# Tuning a Minibinder Against a GCN5-Related N-Acetyltransferase

The starting design is a 76-residue minibinder that lays its first strand alongside a strand of its target, a GCN5-related N-acetyltransferase from Alteromonadales.

Starting design: SNFYMLGLPPKNKKDGYIHFYFMLYDAEEKKFYAKDLKINKKYYESEEEEIDDKEAKEYLKEKLGMSIEEFFELIQ

Target: MQVTNDQGEVLAGAAARSFGDWLLLDTLWVSEALRGQDIGSKVLAEIEAMGLARGCTKCLLDTLNFQAKPFYEQRGYQVQWVQEGYPKTGCKYFMIKQLSE

Predicted structure:
Amino acid sequence: MQVTNDQGEVLAGAAARSFGDWLLLDTLWVSEALRGQDIGSKVLAEIEAMGLARGCTKCLLDTLNFQAKPFYEQRGYQVQWVQEGYPKTGCKYFMIKQLSE
Amino acid sequence: SNFYMLGLPPKNKKDGYIHFYFMLYDAEEKKFYAKDLKINKKYYESEEEEIDDKEAKEYLKEKLGMSIEEFFELIQ
């Protein structure tokens, strides 16, 4: 199911879950139409806060998007493992942030 | 902990803010929580509220555009 604007366009989405004390960010996506309002970082911070409030101490994500790597690094995520073997699309970065109180 | 969260923006943004709506389901407590984010360039607010099953169905339908059955399909 997608939530769309008046013209059926998906503008943004986020999904996360927990497993034990891990917060797992499944997706975070913000359309170019919402760019420039720092929406991604605000939504990410809120997801992290919801996880922290409920006992998560660390957050794991993975991304194939080399351009997303700096976004997450600037927000306290560190690459833990790089899955190679994607010669046309690059590699998959597995990144972890230690959530703080 | 054992919870799931899904957030989506509203379909209509007429008040000068981006509204981001989250449904969180805590599977250990079997409780729903709704969280509304209200965001623009200089400002954001959030409100969070524990809600019952009827309210969760209404929130999912009105804010996230899905049924509660669809929600549980997505988080399984």
């Amino acid at each position: 199911m997608q939530v769309t604007n008046d013209q059926g366009e998906v503008l943004a989405g986020a999904a996360a879950r927990s497993f034990g004390d891990w917060l797992l960010l499944d997706t975070l996506w913000v359309s170019e139409a919402l760019r420039g309002q720092d929406i991604g970082s605000k939504v990410l911070a809120e997801i992290e806060a919801m996880g922290l409030a409920r006992g998560c101490t660390k957050c794991l994500l993975d991304t194939l998007n080399f351009q997303a790597k700096p976004f997450y690094e600037q927000r306290g995520y560190q690459v833990q493992w790089v899955q190679e073997g994607y010669p046309k699309t690059g590699c998959k970065y597995f990144m972890i942030k230690q959530l703080s109180e | 902990s054992n919870f799931y969260m899904l957030g989506l923006p509203p379909k209509n943004k007429k008040d000068g803010y981006i509204h981001f709506y989250f449904m969180l389901y805590d599977a250990e407590e079997k409780k729903f929580y709704a969280k509304d984010l209200k965001i623009n360039k200089k400002y954001y607010e959030s409100e969070e509220e524990e809600i019952d099953d009827k309210e969760a169905k209404e929130y999912l339908k009105e804010k996230l555009g899905m049924s509660i059955e669809e929600f549980f399909e997505l988080i399984q």

Binder Phe3, Met5 and Gly7 form backbone hydrogen bonds with target Ser18, Ala16 and Ala14, respectively. The binder's sheet also covers the target helix running from Ile39 to Arg54, with salt bridges from binder Lys35 to target Glu46 and from binder Glu48 to target Arg54.

All structures and binding effects here are computed; none is measured. Mutations refer to the binder, and each mutant is compared with the baseline, the best design so far.

## 1. F3Y and I39L

Q: Does F3Y with I39L favour predicted binding or disfavour it?

A: It strongly disfavours it, so the baseline stays. Binder Phe3 nestles among target Ser18, Leu23, Gly51, Arg54 and Cys56, while binder Ile39 meets target Ile39 and Lys42. The mutant cannot be placed reliably. Tyrosine's hydroxyl may crowd its site, or leucine's different branching may fit poorly.

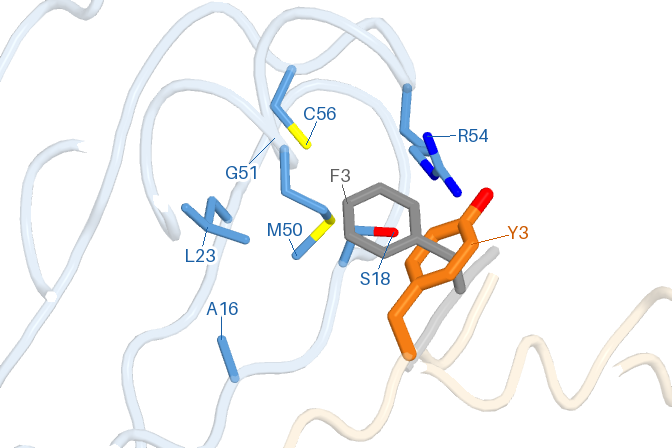
F3Y, with the old side chain in gray, the new in orange, and target residues including Leu23, Gly51 and Arg54 in blue. Throughout, dashed lines are the polar contacts of just the one model drawn; only those that persist from model to model count as bonds in the text.

## 2. K11Y and E48W

Q: True or false: the K11Y/E48W mutant is predicted to bind less tightly than the baseline.

A: True, far less tightly, and it is discarded. Binder Lys11 rests against target Asn5, and binder Glu48 pairs with target Arg54. Tryptophan cannot form that salt bridge, which may contribute, but no dependable complex emerges to show it.

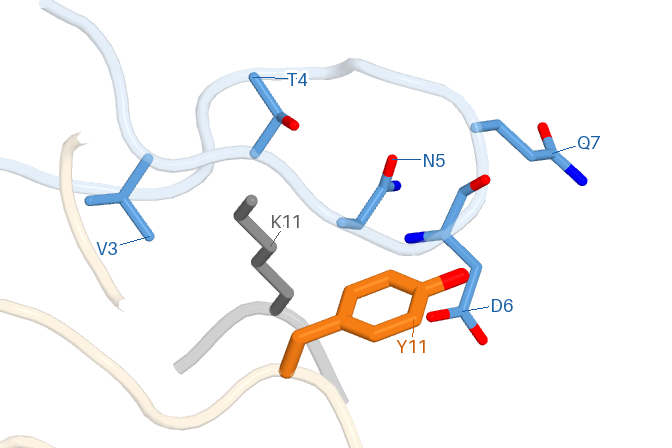
K11Y overlaid on the earlier pose, near target Val3, Asn5 and Gln7.

## 3. K13N and Y33H

Q: Might K13N with Y33H make this a weaker binder?

A: Yes, it is predicted to be much weaker, and neither mutation is kept. Binder Lys13 only grazes target Leu34, as binder Tyr33 does target Arg54. Such faint contacts do not explain why the mutant has no trustworthy placement.

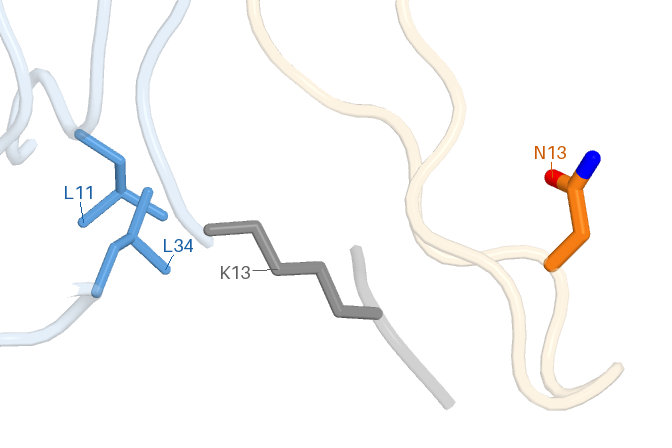
K13N overlaid on the earlier pose, with target Leu11 and Leu34.

## 4. K11D and L24F

Q: Does the K11D/L24F mutant lose affinity for the target?

A: Yes, predicted affinity falls steeply, so the baseline stands. Binder Asp11 loses lysine's contact with target Asn5. Binder Phe24 meets target Met50 and Arg54 as leucine does, but binder Ser1 loses hydrogen bonds to target Ser18 and Gly20. The larger ring may shift the binder, though Asp11 could also be responsible.

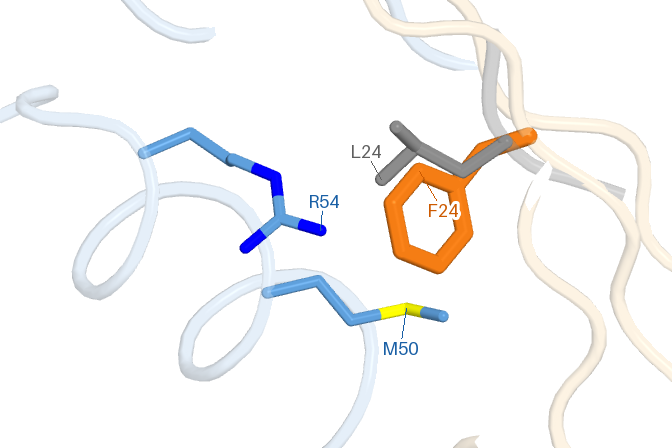
L24F beside target Met50 and Arg54.

## 5. L64E and E70R

Q: Should L64E with E70R be avoided?

A: Yes, predicted binding drops, and the pair is set aside. Neither of these binder helix positions holds a steady target contact, before or after. Yet binder Leu8, Pro9 and Ile18 lose contact with target Val3, Ala12 and Ile39, respectively. Replacing leucine with a charge may disturb the binder's own packing.

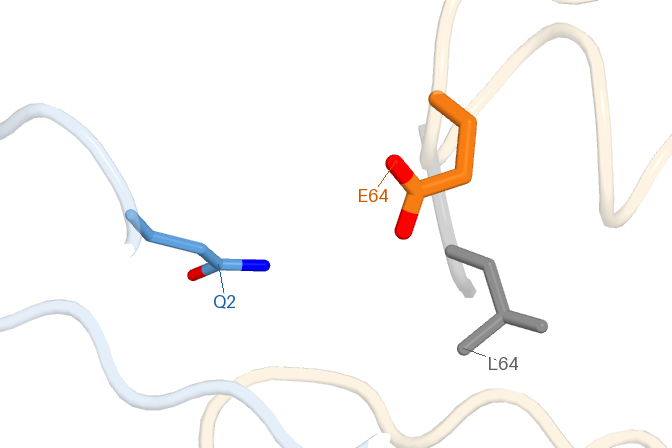
L64E with target Gln2, the old binder overlaid on the new pose.

## 6. I39H and S46N

Q: What is I39H with S46N likely to do to binding?

A: It is expected to diminish it greatly, leaving the baseline unchanged. Binder Ile39 lies against target Ile39 and Lys42, while binder Ser46 only brushes target Glu46. The mutant finds no convincing fit. Polar histidine may suit that greasy patch poorly, although its effect is not isolated.

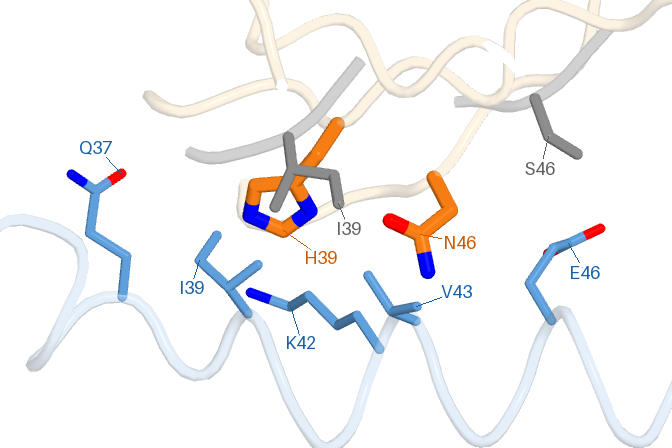
I39H and S46N overlaid on the earlier pose, near target Ile39, Lys42 and Glu46.

## 7. G7Y and S46N

Q: Does G7Y with S46N favour predicted binding or disfavour it?

A: It heavily disfavours it, and both are dropped. Binder Gly7 pairs through its backbone with target Ala14, whereas the mutant's position is uncertain. A ring where glycine has only hydrogen could push the strands apart. However, S46N also appears in the previous mutant and remains a suspect.

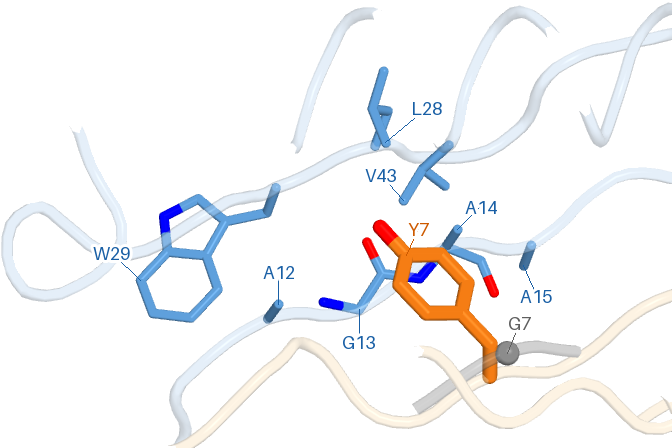
G7Y overlaid on the earlier pose, near target Gly13, Ala14 and Trp29.

## 8. M5V and P10K

Q: True or false: the M5V/P10K mutant is predicted to bind less tightly than the baseline.

A: False; modelled binding is tighter, and this becomes the baseline. Binder Val5 keeps methionine's backbone bond to target Ala16 and its packing against Ala16 and Met50, but no longer reaches Ile47. Binder Lys10 meets target Met1, whereas proline merely skims target Val3. Valine favours strands and proline tends to distort them, so either mutation may steady the pairing strand.

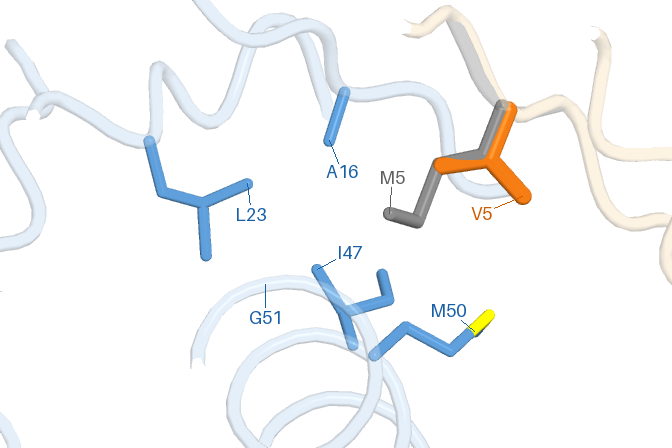
M5V among target Ala16, Ile47 and Met50.

## 9. S46T and E48P

Q: Might S46T with E48P make this a weaker binder?

A: Yes, far weaker by prediction, so it is not adopted. In this baseline, binder Ser46 hydrogen-bonds to target Glu46; threonine loses that bond. Binder Pro48 trades glutamate's salt bridge with target Arg54 for contact with Met50. Binder Asp26 and Glu29 pair with that arginine instead, apparently without compensating. Proline, lacking a backbone NH, may also disrupt the fourth strand.

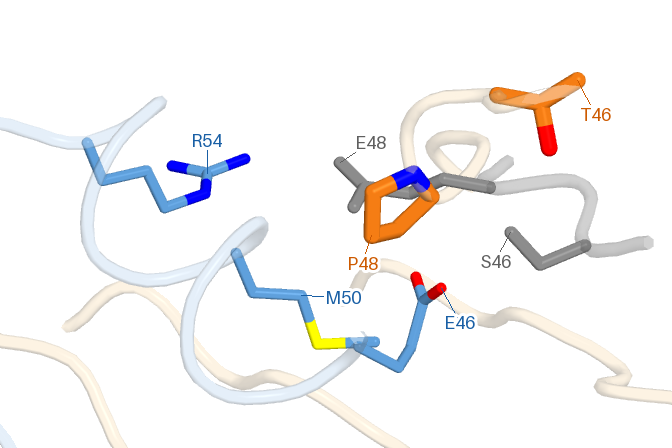
E48P and S46T with target Glu46, Met50 and Arg54.

## 10. L6M and P9A

Q: Does the L6M/P9A mutant lose affinity for the target?

A: No, it gains predicted affinity, and both mutations carry forward. Binder Met6 settles against target Ala15, which leucine hardly reaches. Binder Pro9 has a backbone bond to target Val3, whereas Ala9 bonds to the backbones of target Leu11 and Ala12 and rests against both. Alanine's backbone NH plausibly extends the strand pairing, though Met6 may share the credit.

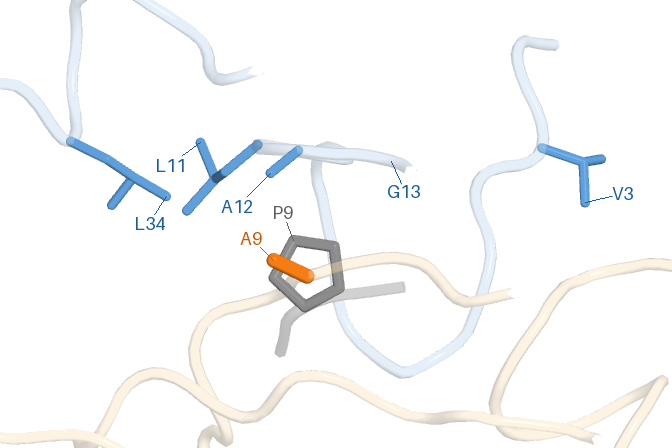
P9A with target Val3, Leu11 and Ala12.

## 11. F3Q and E48Y

Q: Should F3Q with E48Y be avoided?

A: Yes, computed binding drops, so the baseline holds. Binder Gln3 keeps the backbone bonds to target Ser18 and contact with Arg54, but loses phenylalanine's packing against Ser18, Leu23 and Gly51. Binder Tyr48 touches target Met50 instead of pairing with Arg54. The lost hydrophobic packing and the lost charge could each matter.

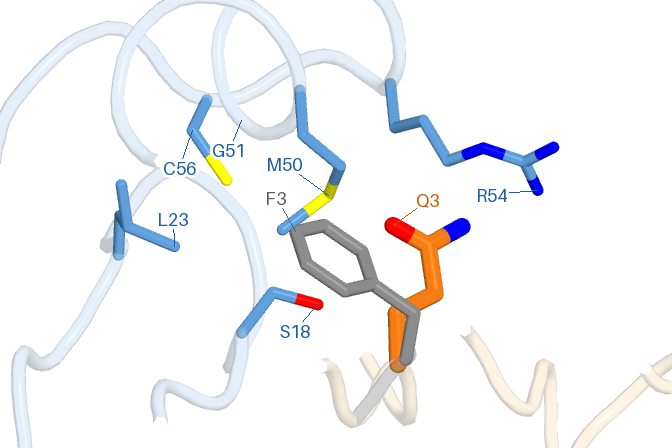
F3Q near target Ser18, Leu23, Gly51 and Arg54.

## 12. V5F and L24K

Q: What is V5F with L24K likely to do to binding?

A: It is expected to diminish it sharply, and neither is retained. Binder Phe5 adds target Ile47 to valine's contacts. Binder Lys24, however, gives up leucine's packing against target Met50 and Arg54 and brings a positive charge near that arginine. Binder Ser1 and Asn2 also lose hydrogen bonds. Repulsion is a plausible cause, perhaps compounded by the ring's bulk.

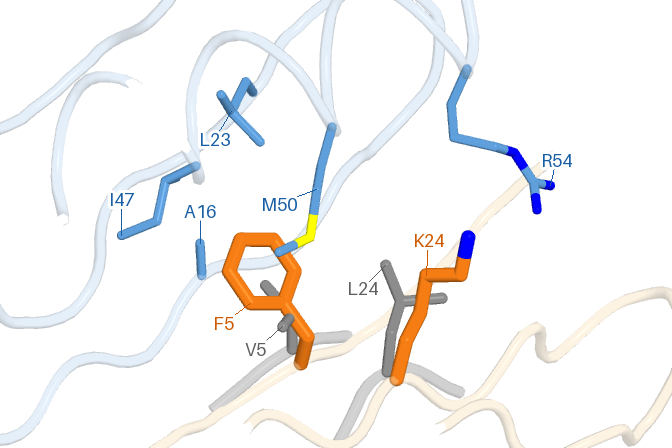
V5F and L24K with target Ala16, Ile47, Met50 and Arg54.

## 13. L24I and K35H

Q: Does L24I with K35H favour predicted binding or disfavour it?

A: It favours it, giving a new baseline. Binder Ile24 preserves leucine's contacts with target Met50 and Arg54. Binder His35 replaces lysine's salt bridge to target Glu46 with a hydrogen bond and packing, while still touching Met50. Isoleucine's preference for strands, histidine's flat polar ring, or both may help.

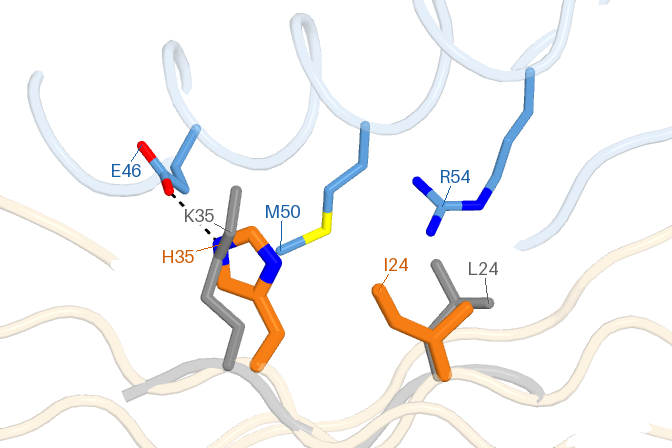
K35H and L24I beside target Glu46, Met50 and Arg54.

## 14. F3M and Y4R

Q: True or false: the F3M/Y4R mutant is predicted to bind less tightly than the baseline.

A: False; modelled binding is roughly equal, and the baseline stays. Binder Met3 still engages target Ser18 and Arg54, exchanging Leu23 and Gly51 for Met50. Binder Arg4 lies against target Arg17 as tyrosine does, despite the like charges. Position 3 thus seems able to accept a flexible nonpolar chain.

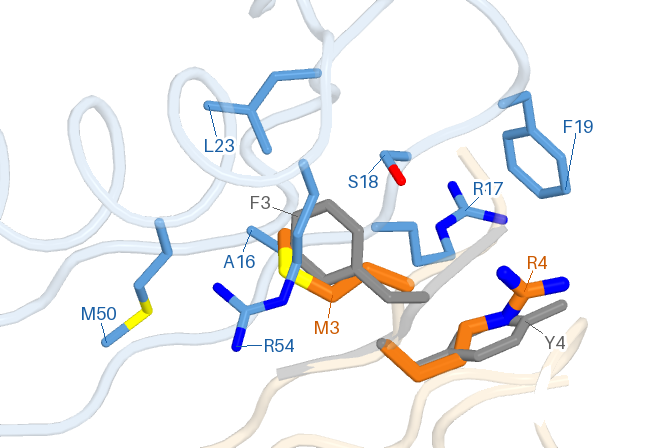
F3M and Y4R near target Arg17, Ser18, Met50 and Arg54.

## 15. V5T and Y33L

Q: Might V5T with Y33L make this a weaker binder?

A: Not weaker, just about equivalent in the prediction, so neither carries forward. Binder Thr5, shaped much like valine, keeps the backbone bond to target Ala16 and the packing against Ala16 and Met50. Binder Leu33, like tyrosine, scarcely reaches target Arg54.

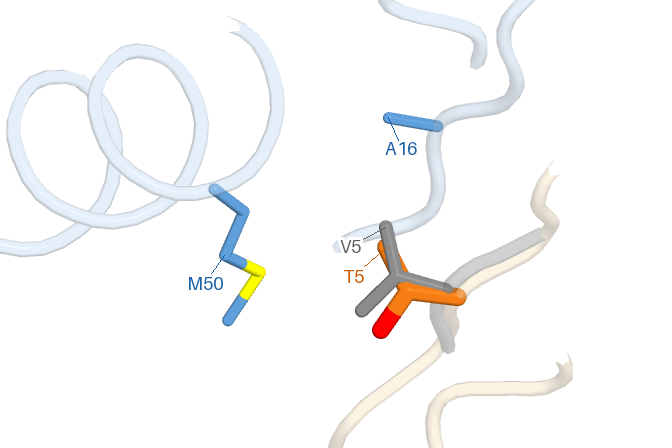
V5T with target Ala16 and Met50.

## 16. E48D and I75W

Q: Does the E48D/I75W mutant lose affinity for the target?

A: No, predicted affinity is roughly preserved, and the baseline remains. The shorter binder Asp48 loses the salt bridge to target Arg54. Binder Trp75 spreads over target Ala15, Ala16 and Arg17, where isoleucine only grazes Arg17. A loss and a gain may cancel, or both may be minor.

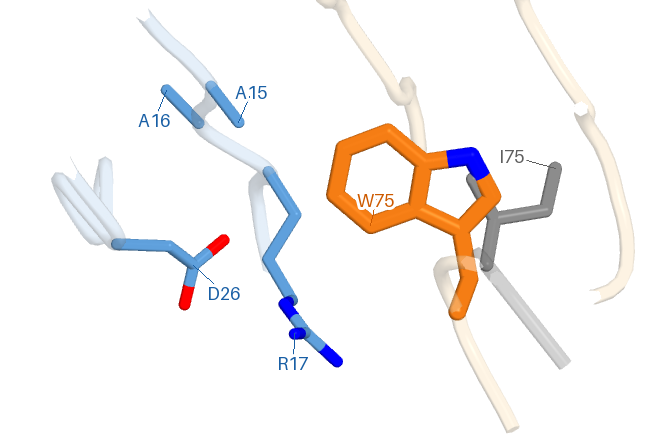
I75W near target Ala15, Ala16 and Arg17.

## What this target wants

The best design is mutant 13, which carries M5V, L6M, P9A, P10K, L24I and K35H. It has a confidently modelled interface and is predicted to bind far better than the start.

Final design: SNFYVMGLAKKNKKDGYIHFYFMIYDAEEKKFYAHDLKINKKYYESEEEEIDDKEAKEYLKEKLGMSIEEFFELIQ

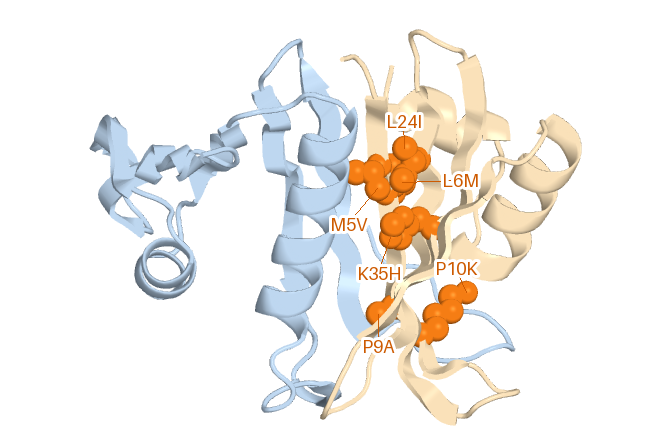
The final complex, with the target in pale blue, the binder in pale orange, and side chains that differ from the start as orange spheres.

Because the mutations come in pairs, preferences at single positions are inferences. The predictions favour a regular first strand, with binder positions 3, 5, 7 and 9 bonding to the backbone of the target strand from Ser18 to Leu11. They favour nonpolar phenylalanine or methionine at 3, compact valine or threonine at 5, glycine at 7, and replacing the prolines at 9 and 10, here with alanine and lysine.

Facing the target helix, the favoured surface is hydrophobic with a polar rim. Binder Phe20 and Phe22, never varied, cover target Val43, Ile47 and Met50, flanked by isoleucine or leucine at binder position 24 and isoleucine at 39. Binder His35 and Ser46 hydrogen-bond to target Glu46, and binder Glu48 pairs with target Arg54, though aspartate is tolerated alongside binder Trp75.

The predictions disfavour binders carrying tyrosine or glutamine at 3, aromatic bulk at 5, 7 or 24, a positive charge at 24, or proline or an aromatic ring at 48. They also counsel caution away from the main contacts, since every mutant replacing binder Lys11, Lys13 or Leu64 loses predicted binding.